# Substitutions in a nanobody directed at a Rap1a immunity protein domain

Target sequence, from a Hyphomicrobiales Rap1a immunity protein domain-containing protein: MLQVKTLALASLIALSATQGYAQSQPEPSPQMAEFFAFDREAQEAFIGNGINMIGVVASQTASDIARCMNSWYSADSESQREKHAEIIDAMRRLPQYQPAAIVLAVVEKHCGKFERDE

Starting nanobody: QVQLQESGGGLVQAGGSLRLSCTASGRTSGINAMGWFRQAPGKDREFVAAINLFGTFTDNAGSVKGRFTISRDNAKNTVYLQMNSLKPEDTAVYYCAASHWFFSTSPEQYDYWGQGTQVTVSS

Predicted structure:
Amino acid sequence: MLQVKTLALASLIALSATQGYAQSQPEPSPQMAEFFAFDREAQEAFIGNGINMIGVVASQTASDIARCMNSWYSADSESQREKHAEIIDAMRRLPQYQPAAIVLAVVEKHCGKFERDE
Amino acid sequence: QVQLQESGGGLVQAGGSLRLSCTASGRTSGINAMGWFRQAPGKDREFVAAINLFGTFTDNAGSVKGRFTISRDNAKNTVYLQMNSLKPEDTAVYYCAASHWFFSTSPEQYDYWGQGTQVTVSS
């Protein structure tokens, strides 16, 4: 069973988008540091694969999210590149998190949150 | 490299039924969504139906909803299109397509295409 603290992460993403920290940026997680070392093509492939995996899960467990993801992400290649840029920008603002967690948070921001057991 | 082979097309009278099949071969491990598209003479290629990897999530074009059903048998790497209550306007070349994405109704997101199979519905 996957347990994710996405509420706290989603709140931090929203706050980072509007506030900007005047002080030092948090140190990147080891996984995020590795992500930033890849070239853009590899970064976009990582994000696309992550979105695709979320879609695999959503198509089985949360059909409304899957339908939204199809409209939001899969429409065409240009739209996909714009979504990758949005996610990379979020990673830069929140480098202390794992890259996959940011991908999920952005998908949930646009398409709704997966149910949690609370 | 993935090859898609359609079968089941042909000539049928209006009101009749056909079942199309599409079998994937080659390096199929990365394929998730599969779908059917069609193109009538003088018209753009249009979405018909799509199905996710596990067969649990599907969508159909409005023009075929209630008449066409997409399904798949993953043990055979095969997707099916059951076409019922066929109309002359269903006459087209039907193309099978496969995608690495979890699901799509957009032809741009499909990576592999079959050669097509003709379906002709006579009045």
């Amino acid at each position: 069973m996957l347990q994710v603290k996405t509420l706290a992460l989603a709140s931090l993403i929203a706050l980072s988008a509007t506030q900007g920290y005047a002080q030092s940026q948090p140190e990147p997680s080891p996984q995020m540091a590795e992500f930033f070392a890849f070239d853009r093509e590899a970064q976009e492939a990582f994000i696309g694969n992550g979105i695709n995996m979320i879609g695999v899960v959503a198509s089985q467990t949360a059909s409304d999210i899957a339908r939204c993801m199809n409209s939001w992400y899969s429409a065409d290649s240009e739209s996909q590149r714009e979504k990758h840029a949005e996610i990379i920008d979020a990673m830069r603002r929140l480098p202390q998190y794992q890259p996959a967690a940011i991908v999920l948070a952005v998908v949930e921001k646009h398409c709704g949150k997966f149910e949690r057991d609370e | 490299q993935v090859q898609l082979q359609e079968s089941g097309g042909g000539l049928v009278q209006a009101g009749g039924s056909l079942r199309l099949s599409c079998t994937a071969s080659g390096r199929t491990s990365g394929i998730n969504a599969m779908g059917w598209f069609r193109q009538a003479p003088g018209k753009d290629r249009e979405f018909v139906a799509a199905i996710n990897l596990f067969g649990t999530f599907t969508d159909n074009a409005g023009s075929v909803k209630g008449r066409f059903t997409i399904s798949r048998d993953n043990a055979k790497n095969t997707v099916y299109l059951q076409m019922n209550s066929l109309k002359p306007e269903d006459t087209a070349v039907y193309y099978c397509a496969a995608s690495h994405w979890f699901f799509s109704t957009s032809p741009e997101q499909y990576d592999y295409w079959g050669q097509g199979t003709q379906v002709t519905v006579s009045s």

The site was largely helical and ran from target G48 to Q80. The binder's CDR2 lay against target S59, Q60, S63, A66 and R67, while CDR3 covered the surface around target N52, G55 and M69 and reached the Y73 to Q80 stretch. Numbering is sequential along each chain and follows no antibody scheme. Binding was never measured; all structures and outcomes were computed.

## 1. T105R and Q109G

The T105R/Q109G mutant was predicted to lose much of its affinity, leaving the starting design as the incumbent (the best so far). Binder Q109 had hydrogen-bonded to target Q80 and the S74 backbone, whereas T105 only grazed target N70. The mutant could not be placed reliably. Removing the glutamine amide or adding a bulky arginine could each have been responsible.

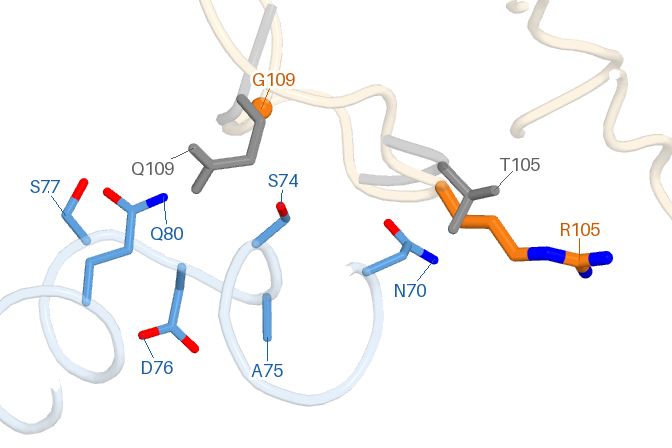
Q109G and T105R, overlaid on the earlier pose near target N70, S74 and Q80, with old side chains gray, new ones orange and target residues blue. Here and below, any dashes link polar atoms that lie close in one sampled model; a bond that most other predictions lack is treated as absent in the text.

## 2. N32G and Q109T

Predicted binding by the N32G/Q109T mutant trailed far behind the incumbent's, and no dependable complex emerged. Binder N32 had only brushed target N52. Threonine at 109 was probably too short to span target S74 and Q80 as glutamine had, although the new glycine may also have loosened CDR1.

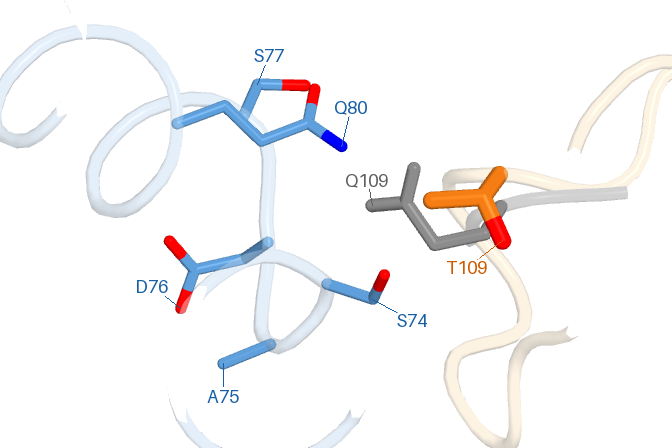
Q109T beside target S74 to S77 and Q80.

## 3. F54Y and W101F

After F54Y and W101F, predicted affinity was higher, and this mutant became the incumbent. Binder Y54 rested on target Q60 as phenylalanine had. The smaller ring at 101 stayed against target N52 and Y73 but no longer reached G48. Elsewhere, binder Q109 lost its hold on target S74, whose backbone now hydrogen-bonded to binder S106. A compact ring may have let CDR3 settle better, but neither substitution was tested alone.

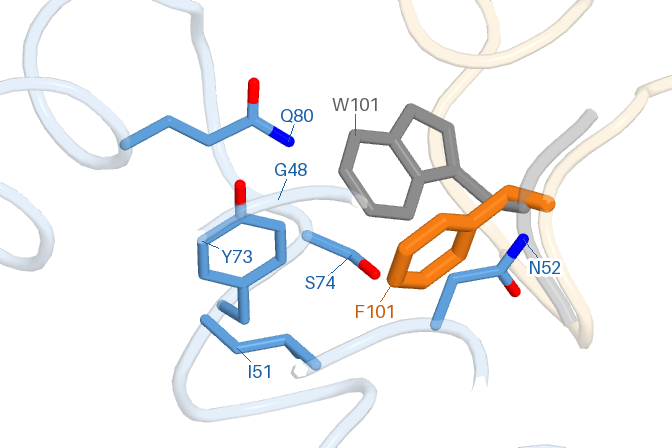
W101F among target G48, N52, Y73 and S74.

## 4. Y54L and F101H

Set against the incumbent, the Y54L/F101H mutant was far inferior in modelled binding and had no credible placement. Leucine removed the ring lying on target Q60, and histidine offered a more polar ring to target N52 and Y73. One or both sites probably preferred a broad, mostly nonpolar face.

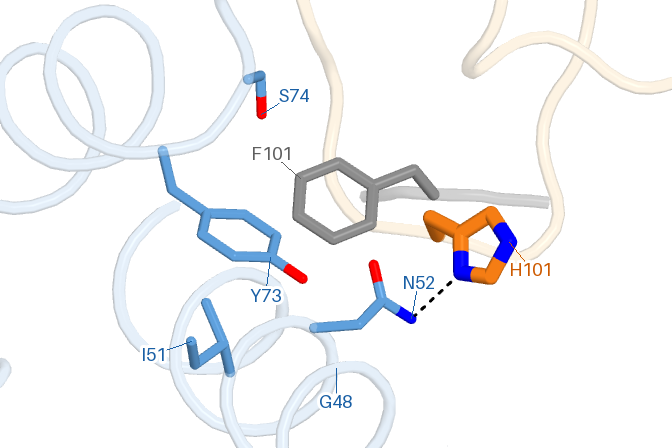
F101H near target N52 and Y73.

## 5. D59Y and F102M

Carrying D59Y and F102M, the binder was severely impaired in predicted binding relative to the incumbent, and its pose was unresolved. Binder D59 had made no lasting contact. F102, however, had nestled against target G55, V56, A66 and M69, with its backbone hydrogen-bonded to target N52. Glycine and alanine leave room on helix surfaces for a flat ring, and flexible methionine may have filled that space poorly.

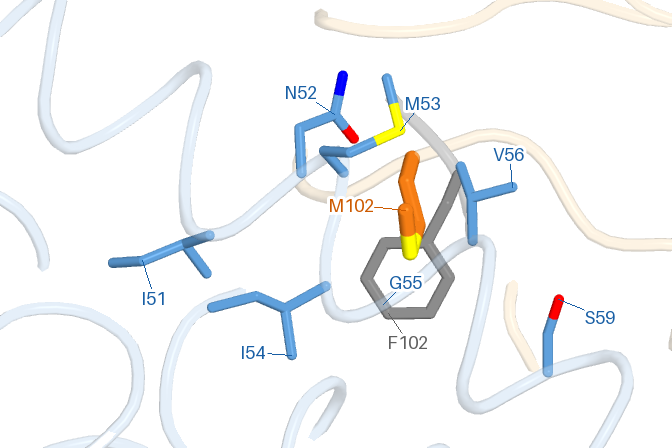
F102M against target N52, G55, V56 and S59.

## 6. F102M and S104T

The F102M/S104T mutant lost much of the incumbent's predicted affinity and found no settled orientation. Binder S104 had been marginal to target N70 and S74. A second setback with methionine pointed toward the missing F102 ring, without clearing either accompanying substitution.

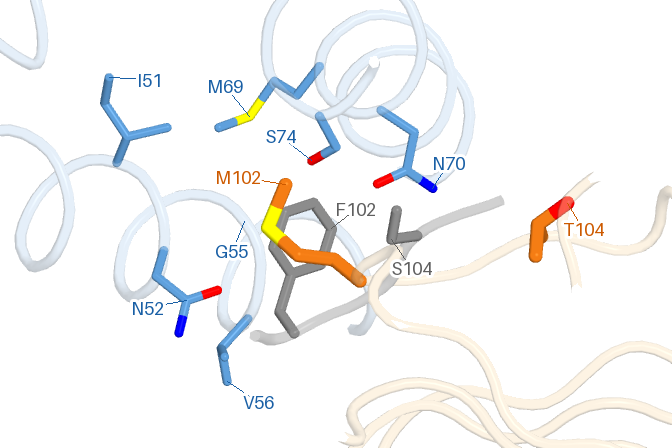
F102M and S104T with target G55, V56, M69, N70 and S74.

## 7. F102Y and F103L

Modelled binding by the F102Y/F103L mutant fell far short of the incumbent's, with no trustworthy geometry. Tyrosine kept a ring at 102, but its hydroxyl may have lacked room or a partner near target V56 and M69. Leucine also removed the binder F103 ring that had leaned on target N70.

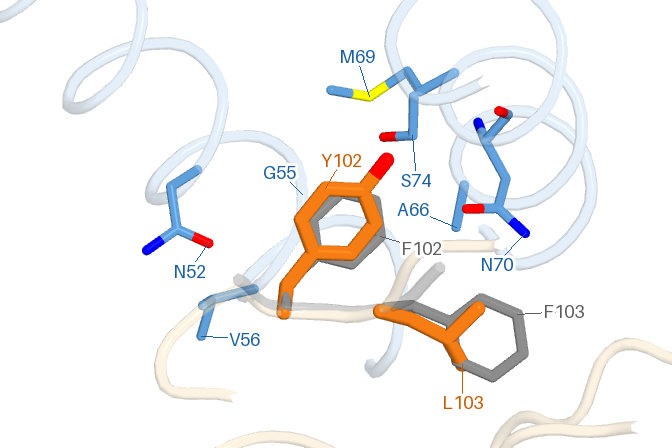
F102Y and F103L with target V56, A66, M69 and N70.

## 8. N52H and Y54T

After N52H and Y54T in the binder, computed affinity was much lower, and the interface was undefined. Binder N52 had hydrogen-bonded to target S59, while Y54 covered target Q60. Histidine may have misaligned that bond, and threonine offered much less surface than a ring.

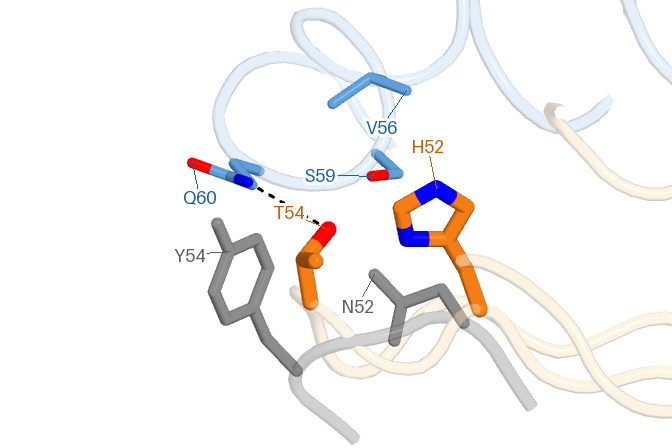
N52H and Y54T facing target V56, S59 and Q60.

## 9. T58R and F102I

Compared with the incumbent, the T58R/F102I mutant was far inferior in predicted binding and yielded no convincing complex. Branched isoleucine probably could not lie over target G55 as the flat ring had. Binder T58 had skimmed target R67, so arginine there may have added charge repulsion.

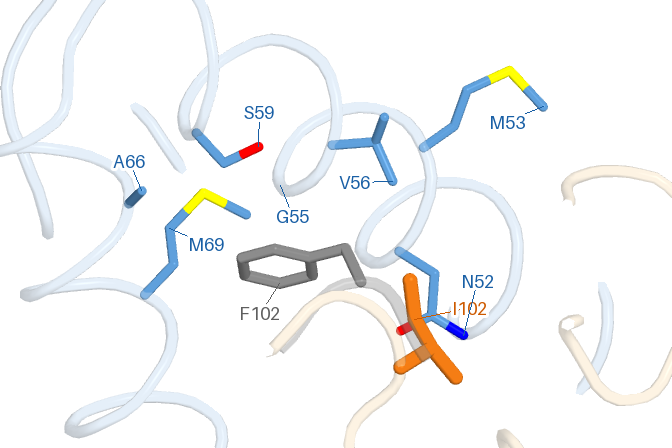
F102I among target G55, V56, A66 and M69.

## 10. T56H and F101S

With T56H and F101S, the binder was predicted to be greatly impaired relative to the incumbent, and its position was uncertain. Histidine replaced the binder threonine that had hydrogen-bonded to target Q60. Serine removed the ring against target N52 and Y73. Either loss could have explained the decline.

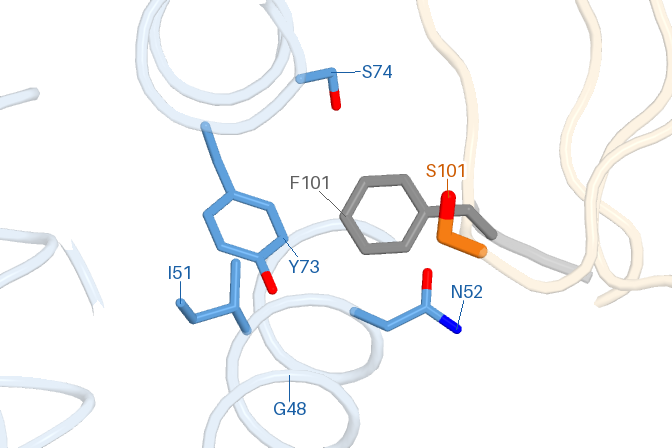
F101S near target N52, Y73 and S74.

## 11. F102Q and E108N

The F102Q/E108N mutant suffered a large loss of predicted affinity and had no reliable pose. Glutamine brought a polar amide to the largely nonpolar patch under binder F102, where burial would probably be costly. Binder E108 had touched target D76 and hydrogen-bonded to the S77 backbone, which the shorter asparagine might not reach.

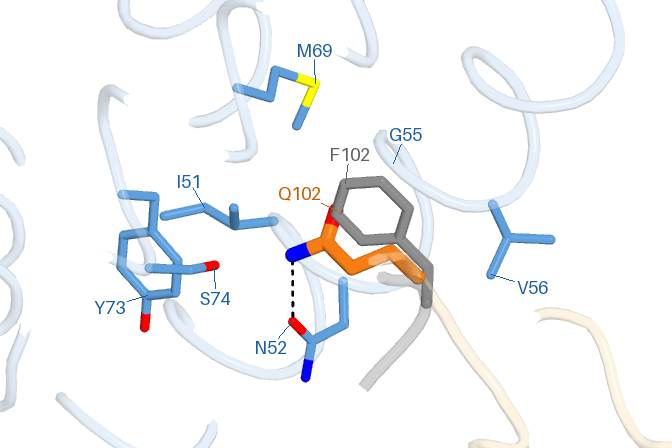
F102Q with target N52, G55, V56 and M69.

## 12. F102S and S106I

Computed binding by the F102S/S106I mutant lagged far behind the incumbent's, and no clear arrangement formed. Serine was presumably too small to cover target G55, V56, A66 and M69. Isoleucine also eliminated the binder S106 hydroxyl that had bonded to the target S74 backbone.

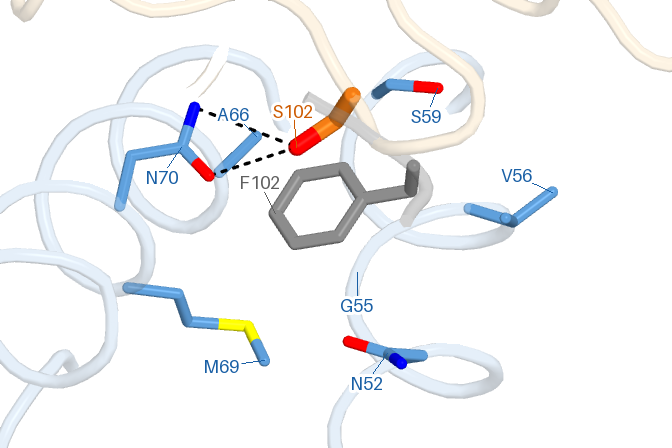
F102S among target G55, V56, A66 and M69.

## 13. S104N and T105N

After S104N and T105N, expected affinity was far lower, with no secure placement. Binder S104 had only grazed the target, but T105 in the incumbent had hydrogen-bonded to target N70 through both backbone and side chain. Asparagine preserved polarity, so size and hydroxyl geometry may have been what mattered in this part of the loop.

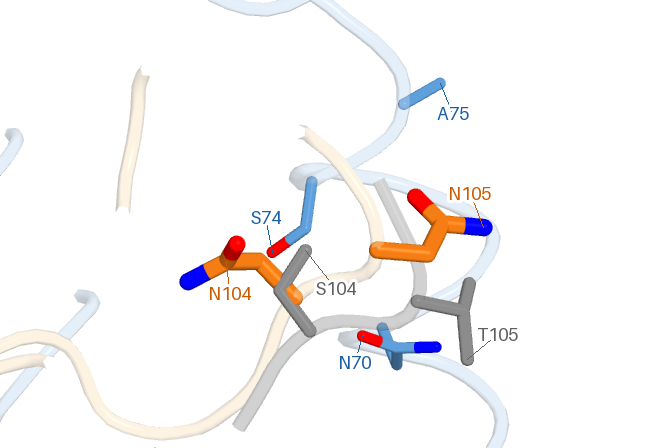
S104N and T105N beside target N70, S74 and A75.

## 14. S29F and Y54F

Set against the incumbent, the S29F/Y54F mutant was superior in predicted binding and replaced it. Binder position 29, in CDR1, made no persistent target contact before or after. Position 54 returned to its original phenylalanine and still lay on target Q60, while binder S106 lost its hydrogen bond to the target S74 backbone. These contacts did not explain the gain, and neither substitution could be credited alone.

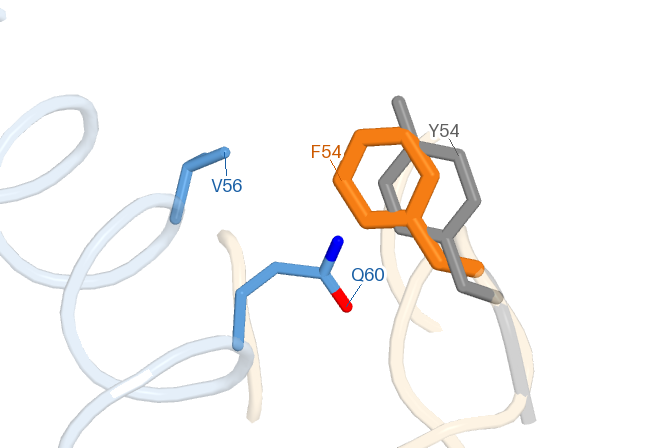
Y54F beside target V56 and Q60.

## 15. N32K and F103R

Carrying N32K and F103R, the binder was impaired in predicted binding relative to the new incumbent, and it adopted a different pose. Binder F103 had rested on target N70 and bonded through its backbone to target S74. R103 instead hydrogen-bonded to the target N70 and Y73 backbones, lay against S74 and A75, and bonded through its own backbone to target Q80. The faint contact of binder position 32 moved from target N52 and V56 to N49. The new polar bonds apparently did not make up for the arrangement they displaced.

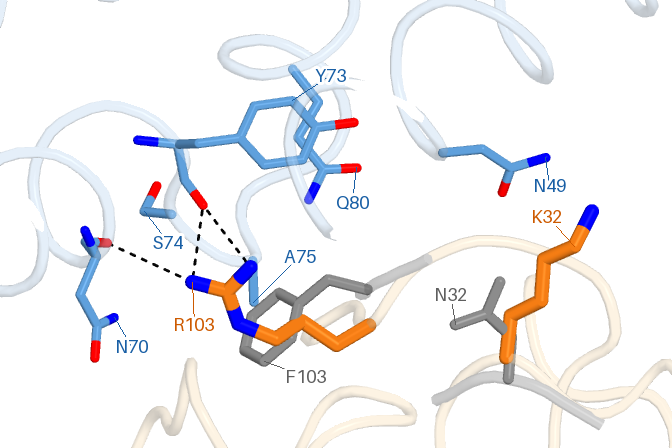
F103R and N32K near target N49, N70, Y73 and Q80, with the old binder overlaid on the new pose.

## 16. F101V and F102L

The F101V/F102L mutant was predicted to lose much of the incumbent's affinity and could not be positioned with confidence. Binder F101 had lain against target N52, Y73 and S74, and F102 against target G55, V56, S59, A66 and M69. Both replacements were nonpolar, suggesting that hydrophobicity without the size and flatness of a ring was insufficient at one or both positions.

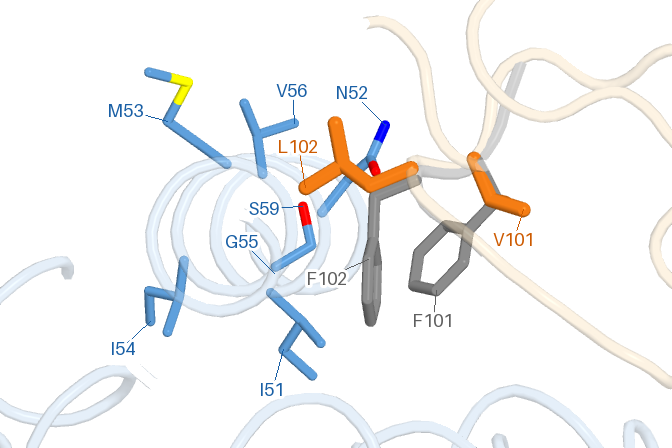
F101V and F102L, overlaid on the earlier pose near target N52, G55, V56 and S59.

## The best design and what the predictions favored

Mutant 14 was the best overall: QVQLQESGGGLVQAGGSLRLSCTASGRTFGINAMGWFRQAPGKDREFVAAINLFGTFTDNAGSVKGRFTISRDNAKNTVYLQMNSLKPEDTAVYYCAASHFFFSTSPEQYDYWGQGTQVTVSS

It differed from the start only by S29F and W101F, since F54Y had been reversed. Its predicted binding was far better than that of the start, and its interface was modelled with moderate confidence.

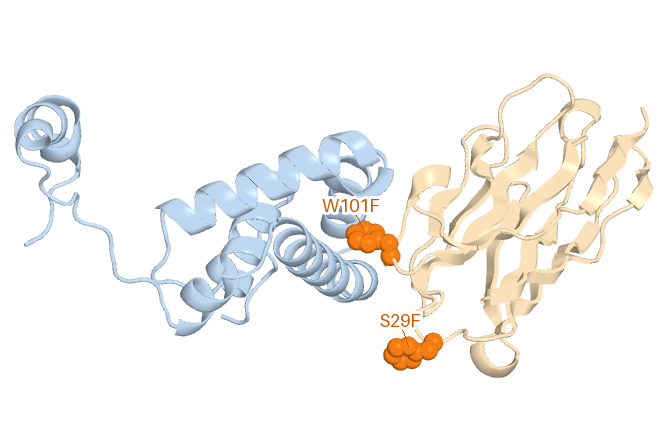
The final complex, with the target pale blue, the binder pale orange and the S29F and W101F side chains as orange spheres.

The predictions favored a run of aromatic residues in CDR3: F101 against target N52 and Y73, F102 over target G55, V56, A66 and M69, and F103 on target N70. Hydrogen bonds flanked these rings, from the binder H100 and F102 backbones to target N52, from the F103 backbone and S104 to target S74, from T105 to target N70, and from Q109 to target Q80. Small hydroxyl side chains appeared to suit binder positions 104 to 106, and a long amide position 109.

In CDR2, the favored design set F54 on target Q60 and F57 across target S59, S63, A66 and R67. Compact polar residues accompanied them, with binder N52 bonded to target S59 and binder T56 to target Q60.

The predictions argued most consistently against replacing binder F102, since every mutant that did so fared far worse, even with tyrosine. They also disfavored mutants with polar or aliphatic residues at binder 101, no ring at 54 or 103, or a shorter side chain at 109. Because substitutions always came in pairs, these preferences for individual positions remained inferences.